The target was the EH domain of actin cytoskeleton-regulatory complex protein END3 from Vanderwaltozyma polyspora.

Target sequence: DKKSYENILSGIQTATDGSYSYSSTTLVLKSKFFNIGTSDFEKTWKLVNPKNFASIDKDPTLYFIHILRQRNDLGCNIPSELPKALLDSFSKE

Starting minibinder: SNMRKAAIFIEGLDLFAKEQGYDPNIVKIAKSLANKPKHQDKIKRFISGDYKHINDDLQEIFDDAKRLA

Co-folded model of the target and the binder:
Amino acid sequence: DKKSYENILSGIQTATDGSYSYSSTTLVLKSKFFNIGTSDFEKTWKLVNPKNFASIDKDPTLYFIHILRQRNDLGCNIPSELPKALLDSFSKE
Amino acid sequence: SNMRKAAIFIEGLDLFAKEQGYDPNIVKIAKSLANKPKHQDKIKRFISGDYKHINDDLQEIFDDAKRLA
């Protein structure tokens, strides 16, 4: 549900360039997702941010939320990696 | 539930410190300061669901902590 994820993001403070940090995003998600452990947050952030930037654009942050919501709501596994084409699309947004 | 959200905010000091590369001594001071009246509004803002100031609020606490270190 892309619209609900965009609503979550609209309430989070961004950097001046509009990018999202791990700490602010994770704090908000921890207040909403009760079935997600700290290691799952860290693992998923690395998946969408393999180059380990301090903050990331909207689209990789939406995928971060989506993966964690599916784990929180449905118990889905966090993938070990994302397709290269998807990761390459994050750098253009 | 307010106590849970307050604990999450305190955990946020750890997360933010890791991002910024702050020393454990600074983090200790920051956690102490977060409960002082000077910074009480920041925890209250987070508990109320106002997430537009998270980075600024955390940064202000750490700026204060660095002055005391």

All structures and binding outcomes here were predicted by computer, with designs judged by a model's scoring of the interface, and none was measured.

## Step 1: E19Q+H53F

Binder Glu19, in helix 1, hydrogen-bonded to target Tyr22 and Ser23, while loop residue His53 only grazed target Gln13. Predicted affinity was essentially unchanged, and the starting sequence remained the working design. Gln19 bonded to target Ser23 and the backbone of target Ala54, suggesting that a neutral amide could stand in for the carboxylate.

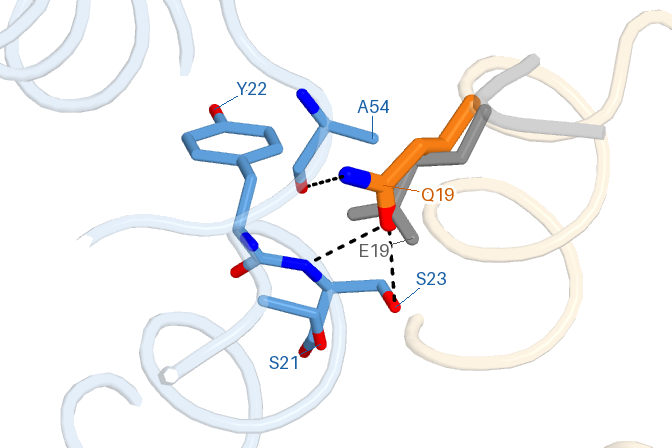
E19Q near target Ser21, Tyr22, Ser23 and Ala54, with the old side chain gray, the new one orange and target residues blue. The close-ups each come from a single predicted structure, whose polar contacts are dashed; only those that persist from model to model count as bonds in the text.

## Step 2: R4W+K52E

Binder Arg4 bonded to the backbone of target Lys30 and lay against Phe34; binder Lys52 bonded to the target backbone at Ser10 and Gly11. The variant was predicted to bind worse and was dropped. Trp4 contacted target Ser31 and Phe34 but lost the Lys30 bond, and Glu52 kept only its backbone bond to Gly11. Losing either basic hydrogen-bond donor may have been responsible.

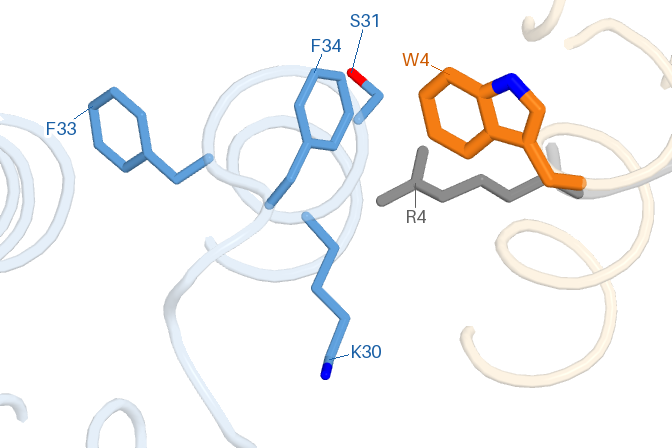
R4W beside target Lys30, Ser31, Phe33 and Phe34.

## Step 3: F46W+K52H

Binder Phe46, in helix 3, rested on target Leu27, and binder Lys52 engaged target Ser10 and Gly11. Predicted affinity decreased sharply, so neither mutation was kept. The binder could not be placed reliably, leaving no contacts to explain the loss.

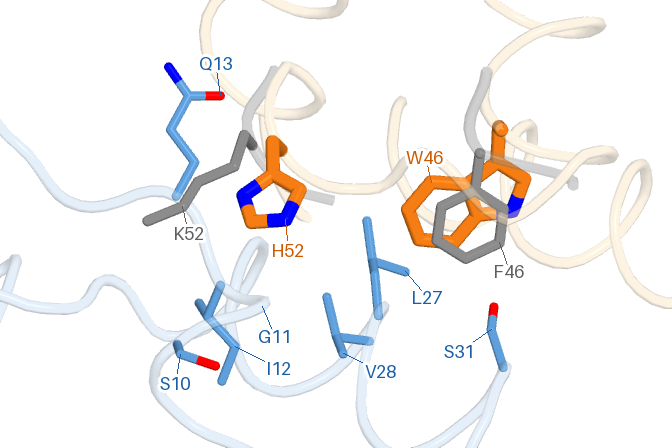
F46W and K52H with target Ser10 to Gln13, Leu27, Val28 and Ser31.

## Step 4: N55D+D56T

Binder Asn55 and Asp56, near the start of helix 4, both hydrogen-bonded to target Gln13. The mutations were predicted to improve binding greatly, and the variant became the working design. Both new residues retained Gln13, and Asp55 added bonds to target Ser21, Ser23 and Ser24, although binder Glu19 lost bonds to Tyr22 and Ser23. A carboxylate is well suited to clustered serine hydroxyls, which plausibly explained the gain, but its effect was not separated from that of Thr56.

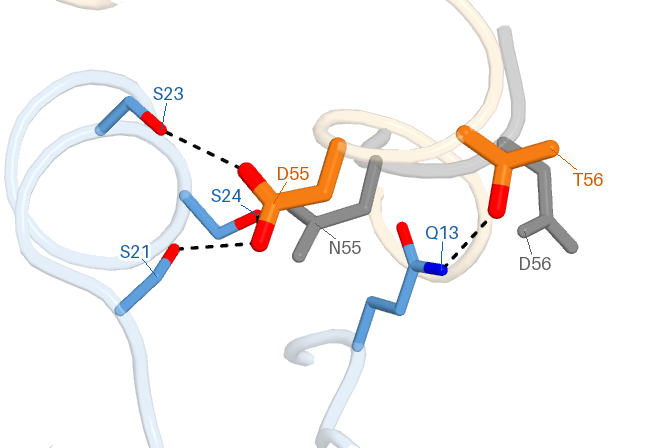
N55D and D56T with target Gln13, Ser21, Ser23 and Ser24.

## Step 5: E19K+Y51T

Binder Glu19 now leaned on target Tyr22, while binder Tyr51 shared a backbone hydrogen bond with target Gln13 and covered Val28. The variant was about equal by the score and was not adopted. Lys19 still touched Tyr22, so charge there seemed unimportant. Thr51 kept the Val28 contact and bonded to target Gly11 and Lys32, perhaps compensating for the lost Gln13 bond.

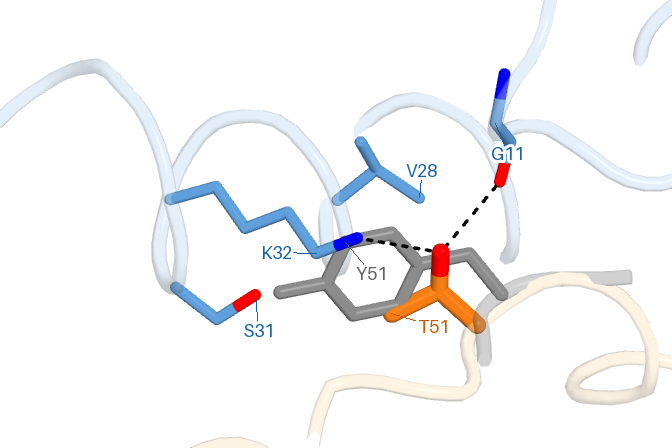
Y51T among target Gly11, Val28, Ser31 and Lys32.

## Step 6: L15I+H53N

Binder Leu15, in helix 1, sat against target Tyr22 and Thr26, and binder His53 had only marginal contact with target Gln13. Predicted affinity increased, and both mutations were carried forward. Ile15 contacted target Tyr22 and Ser23, while Asn53 remained peripheral. The β-branched isoleucine may have fitted this surface better, though the contacts showed no obvious gain.

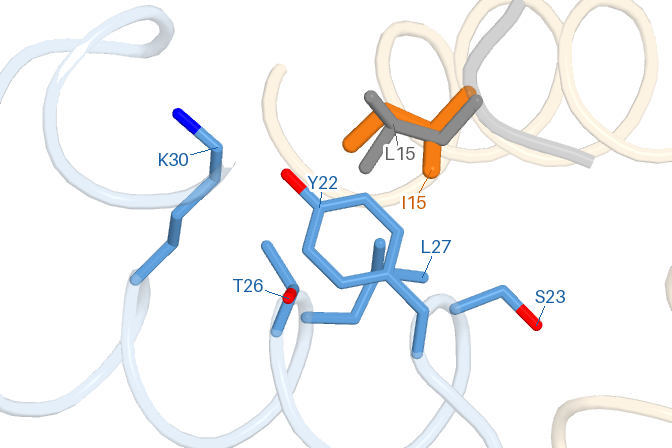
L15I with target Tyr22, Ser23, Thr26, Leu27 and Lys30.

## Step 7: E11D+T56H

Binder Glu11 formed a salt bridge with target Lys30 and a hydrogen bond with Thr38, while binder Thr56 bonded to target Gln13. This pair was far inferior by the score and was discarded. Asp11 made no stable contact, and His56 hardly reached Gln13. Aspartate was probably too short to span the gap to Lys30, and the imidazole may have been too bulky to replace threonine.

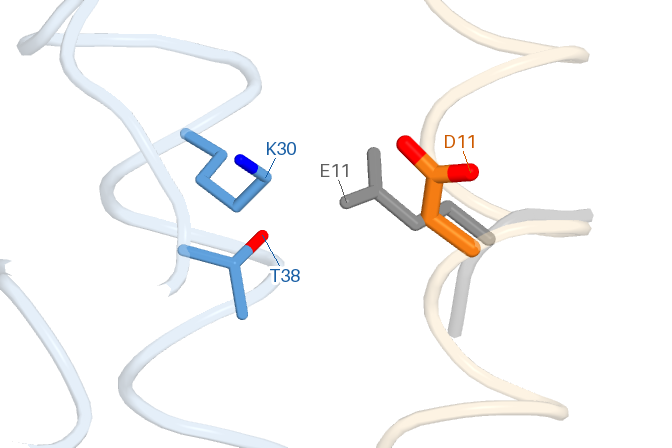
E11D with target Lys30 and Thr38.

## Step 8: Y51N+I54Q

Binder Tyr51 contacted target Gln13, Val28 and Ser31; binder Ile54 bonded through its backbone to Gln13 and touched target Ser24. The mutations were predicted to impair binding severely, and the working design stood. No dependable binding mode emerged. Loss of nonpolar surface was a possible cause, but there were no contacts to confirm it.

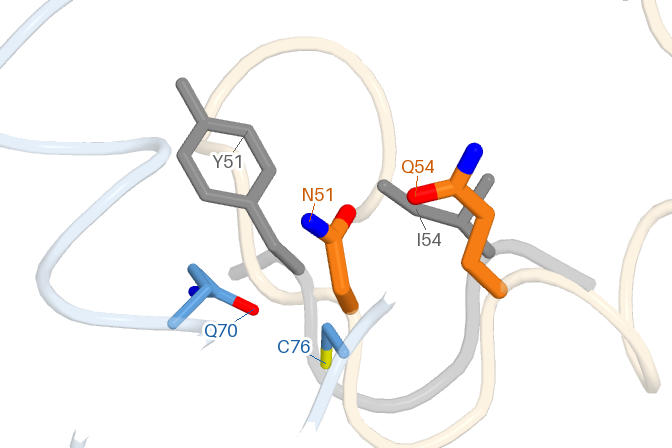
Y51N and I54Q near target Gln70 and Cys76, with the previous binder superimposed on the new pose.

## Step 9: N53H+D55N

Both mutations restored starting residues. Binder Asn53 skimmed target Gln13, whereas Asp55 bonded to it and to target Ser21, Ser23 and Ser24. Predicted affinity decreased, and the reversions were rejected. Asn55 still bonded to these serines but lost its backbone bond to Ser24, and binder Tyr51 lost its bonds to target Gln13 and Ser31. The charged aspartate may therefore have offered stronger bonds, or a better-seated loop, than the amide.

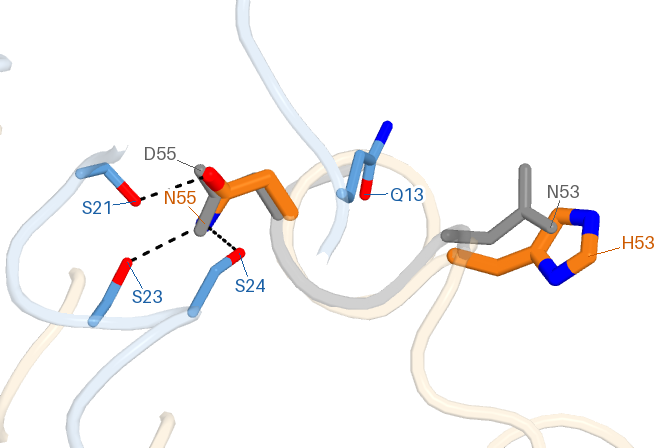
N53H and D55N beside target Gln13, Ser21, Ser23 and Ser24.

## Step 10: Y51H+T56H

Binder Tyr51 and Thr56 both bonded to target Gln13, and Tyr51 also engaged target Val28 and Ser31. The variant was predicted to bind much worse and was set aside. His51 lay against target Val28 and Lys32 without hydrogen bonds, and His56 had no persistent contact. Together with step 7, this suggested that histidine was a poor fit at position 56, although T56H was never tested alone.

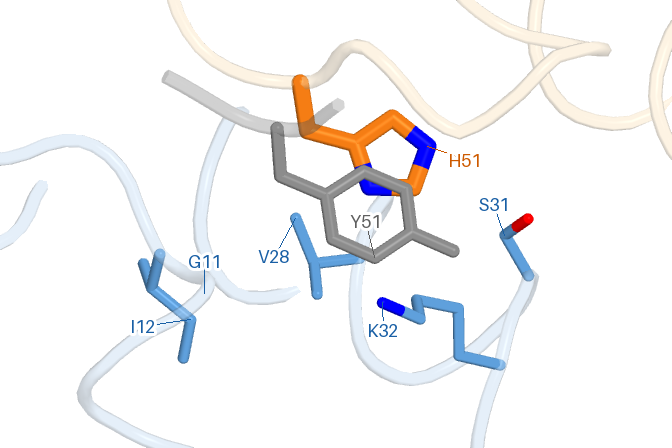
Y51H with target Gly11, Ile12, Val28, Ser31 and Lys32.

## Step 11: A7K+N53H

Binder Ala7, in helix 1, had no consistent target contact, and binder Asn53 only brushed target Gln13. A slight increase in predicted affinity made this variant the working design. Lys7 and His53 were no more engaged than their predecessors. Elsewhere, binder Ile54 regained contact with target Leu27, while binder Glu11 lost its bond to target Thr38. The contacts did not clearly explain the small gain.

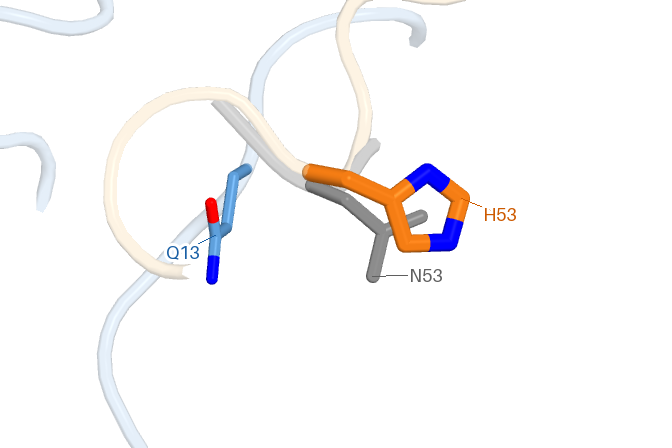
N53H next to target Gln13.

## Step 12: I54L+D55P

Binder Ile54 rested on target Ser24 and Leu27, Asp55 held the target's serine cluster, and both made backbone bonds to target Gln13. By the score, the variant was markedly inferior, and it was not retained. Leu54 preserved the packing and Pro55 touched Gln13 and Ser24, but neither hydrogen-bonded to the target. Proline lacks both a backbone NH and a polar side chain, making it the likelier cause.

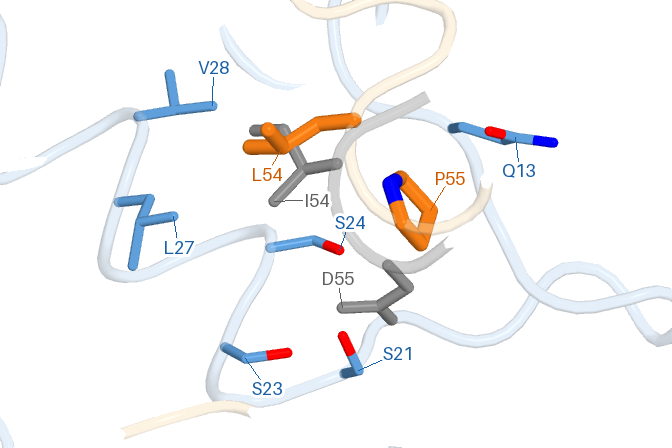
I54L and D55P with target Gln13, Ser21, Ser23, Ser24, Leu27 and Val28.

## Step 13: I15Y+F46G

Binder Ile15 contacted target Tyr22 and Ser23, and binder Phe46 covered target Leu27. A large decrease in predicted affinity ruled the pair out, and the modelled complex was too uncertain to interpret. Tyrosine might have crowded the interface, while glycine removed a hydrophobic side chain and could have destabilized helix 3.

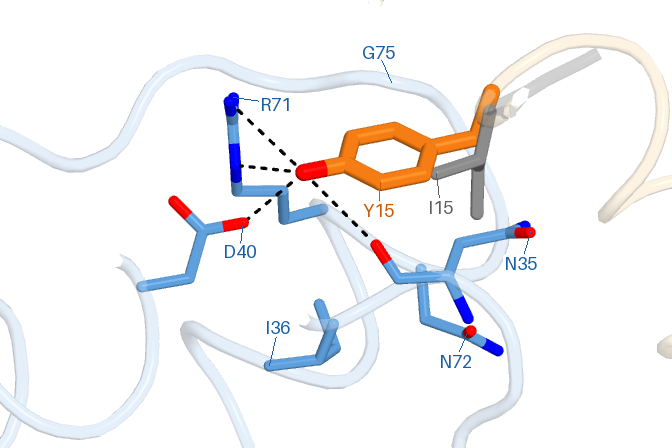
I15Y near target Asn35, Ile36, Asp40, Arg71, Asn72 and Gly75, with the previous binder overlaid on the new pose.

## Step 14: I8Y+Y51M

Binder Ile8 nestled among target Leu27, Lys30 and Ser31, while binder Tyr51 engaged target Gln13, Val28 and Ser31. Binding was predicted to be far worse, and the working design was kept. With no trustworthy placement, the cause remained open. An oversized ring at position 8 was one possibility, and methionine also lacked the hydroxyl suited to Ser31.

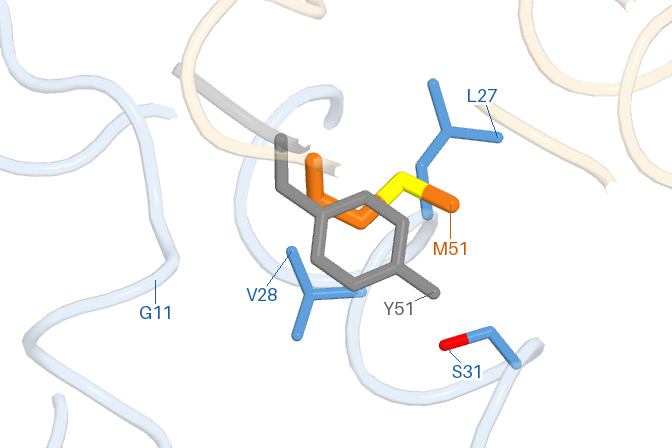
Y51M with target Gly11, Leu27, Val28 and Ser31.

## Step 15: R4W+I15V

Binder Arg4 engaged target Lys30 and Phe34, and binder Ile15 lay on target Tyr22 and Ser23. The pair was predicted to impair binding strongly and was abandoned. The binder's position was again unresolved. R4W had also accompanied the loss in step 2, suggesting that tryptophan was unfavorable there, and the smaller valine may have weakened packing further.

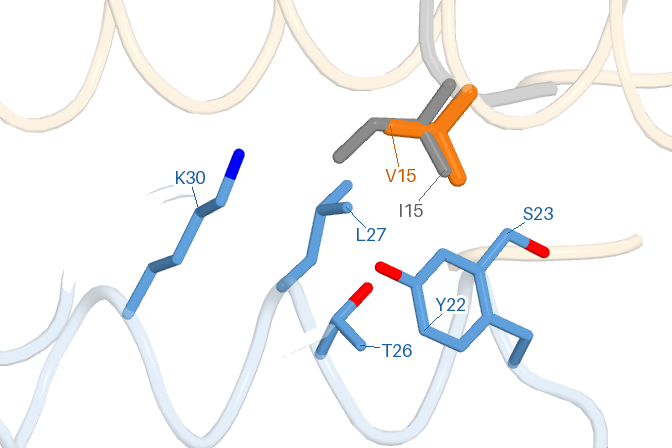
I15V beside target Tyr22, Ser23, Thr26, Leu27 and Lys30.

## Final design and target preferences

The best design was that of step 11: SNMRKAKIFIEGLDIFAKEQGYDPNIVKIAKSLANKPKHQDKIKRFISGDYKHIDTDLQEIFDDAKRLA

It carried A7K+L15I+N55D+D56T, with position 53 back at histidine. Its interface was modelled with confidence, and it was predicted to bind far better than the starting design.

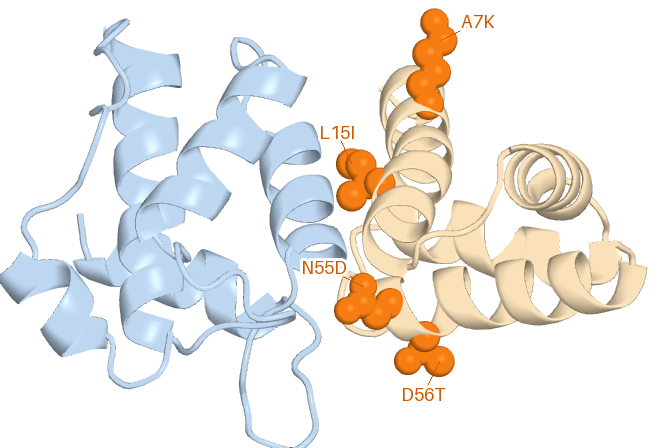
The final complex, with the target pale blue, the binder pale orange and side chains differing from the start as orange spheres.

The predictions favored a binder that anchored its loop and the start of helix 4 on target Gln13, largely through backbone hydrogen bonds from positions 51 and 54 to 56. The largest gain came with the pairing of Asp55, facing target Ser21, Ser23 and Ser24, and the small, polar Thr56.

The favored packing used branched aliphatic residues at binder positions 8 and 54 and aromatic Phe46 around target Leu27, with Ile15 on target Tyr22 and Tyr51 on target Val28. Long charged side chains completed the interface: binder Glu11 and Lys18 paired with target Lys30 and Glu42, respectively, and binder Arg4 and Lys52 reached the target backbone. Binder positions 7, 19 and 53 appeared more permissive, and position 51 tolerated a threonine that found alternative hydrogen bonds.

The predictions disfavored variants with proline or asparagine at binder position 55, histidine at 56, a shorter acid at 11, aromatic rings at 4, 8 or 15, asparagine, histidine or methionine at 51, or the tested replacements of Phe46, Lys52 and Ile54. Because every step paired two mutations, these preferences at individual positions remained inferences.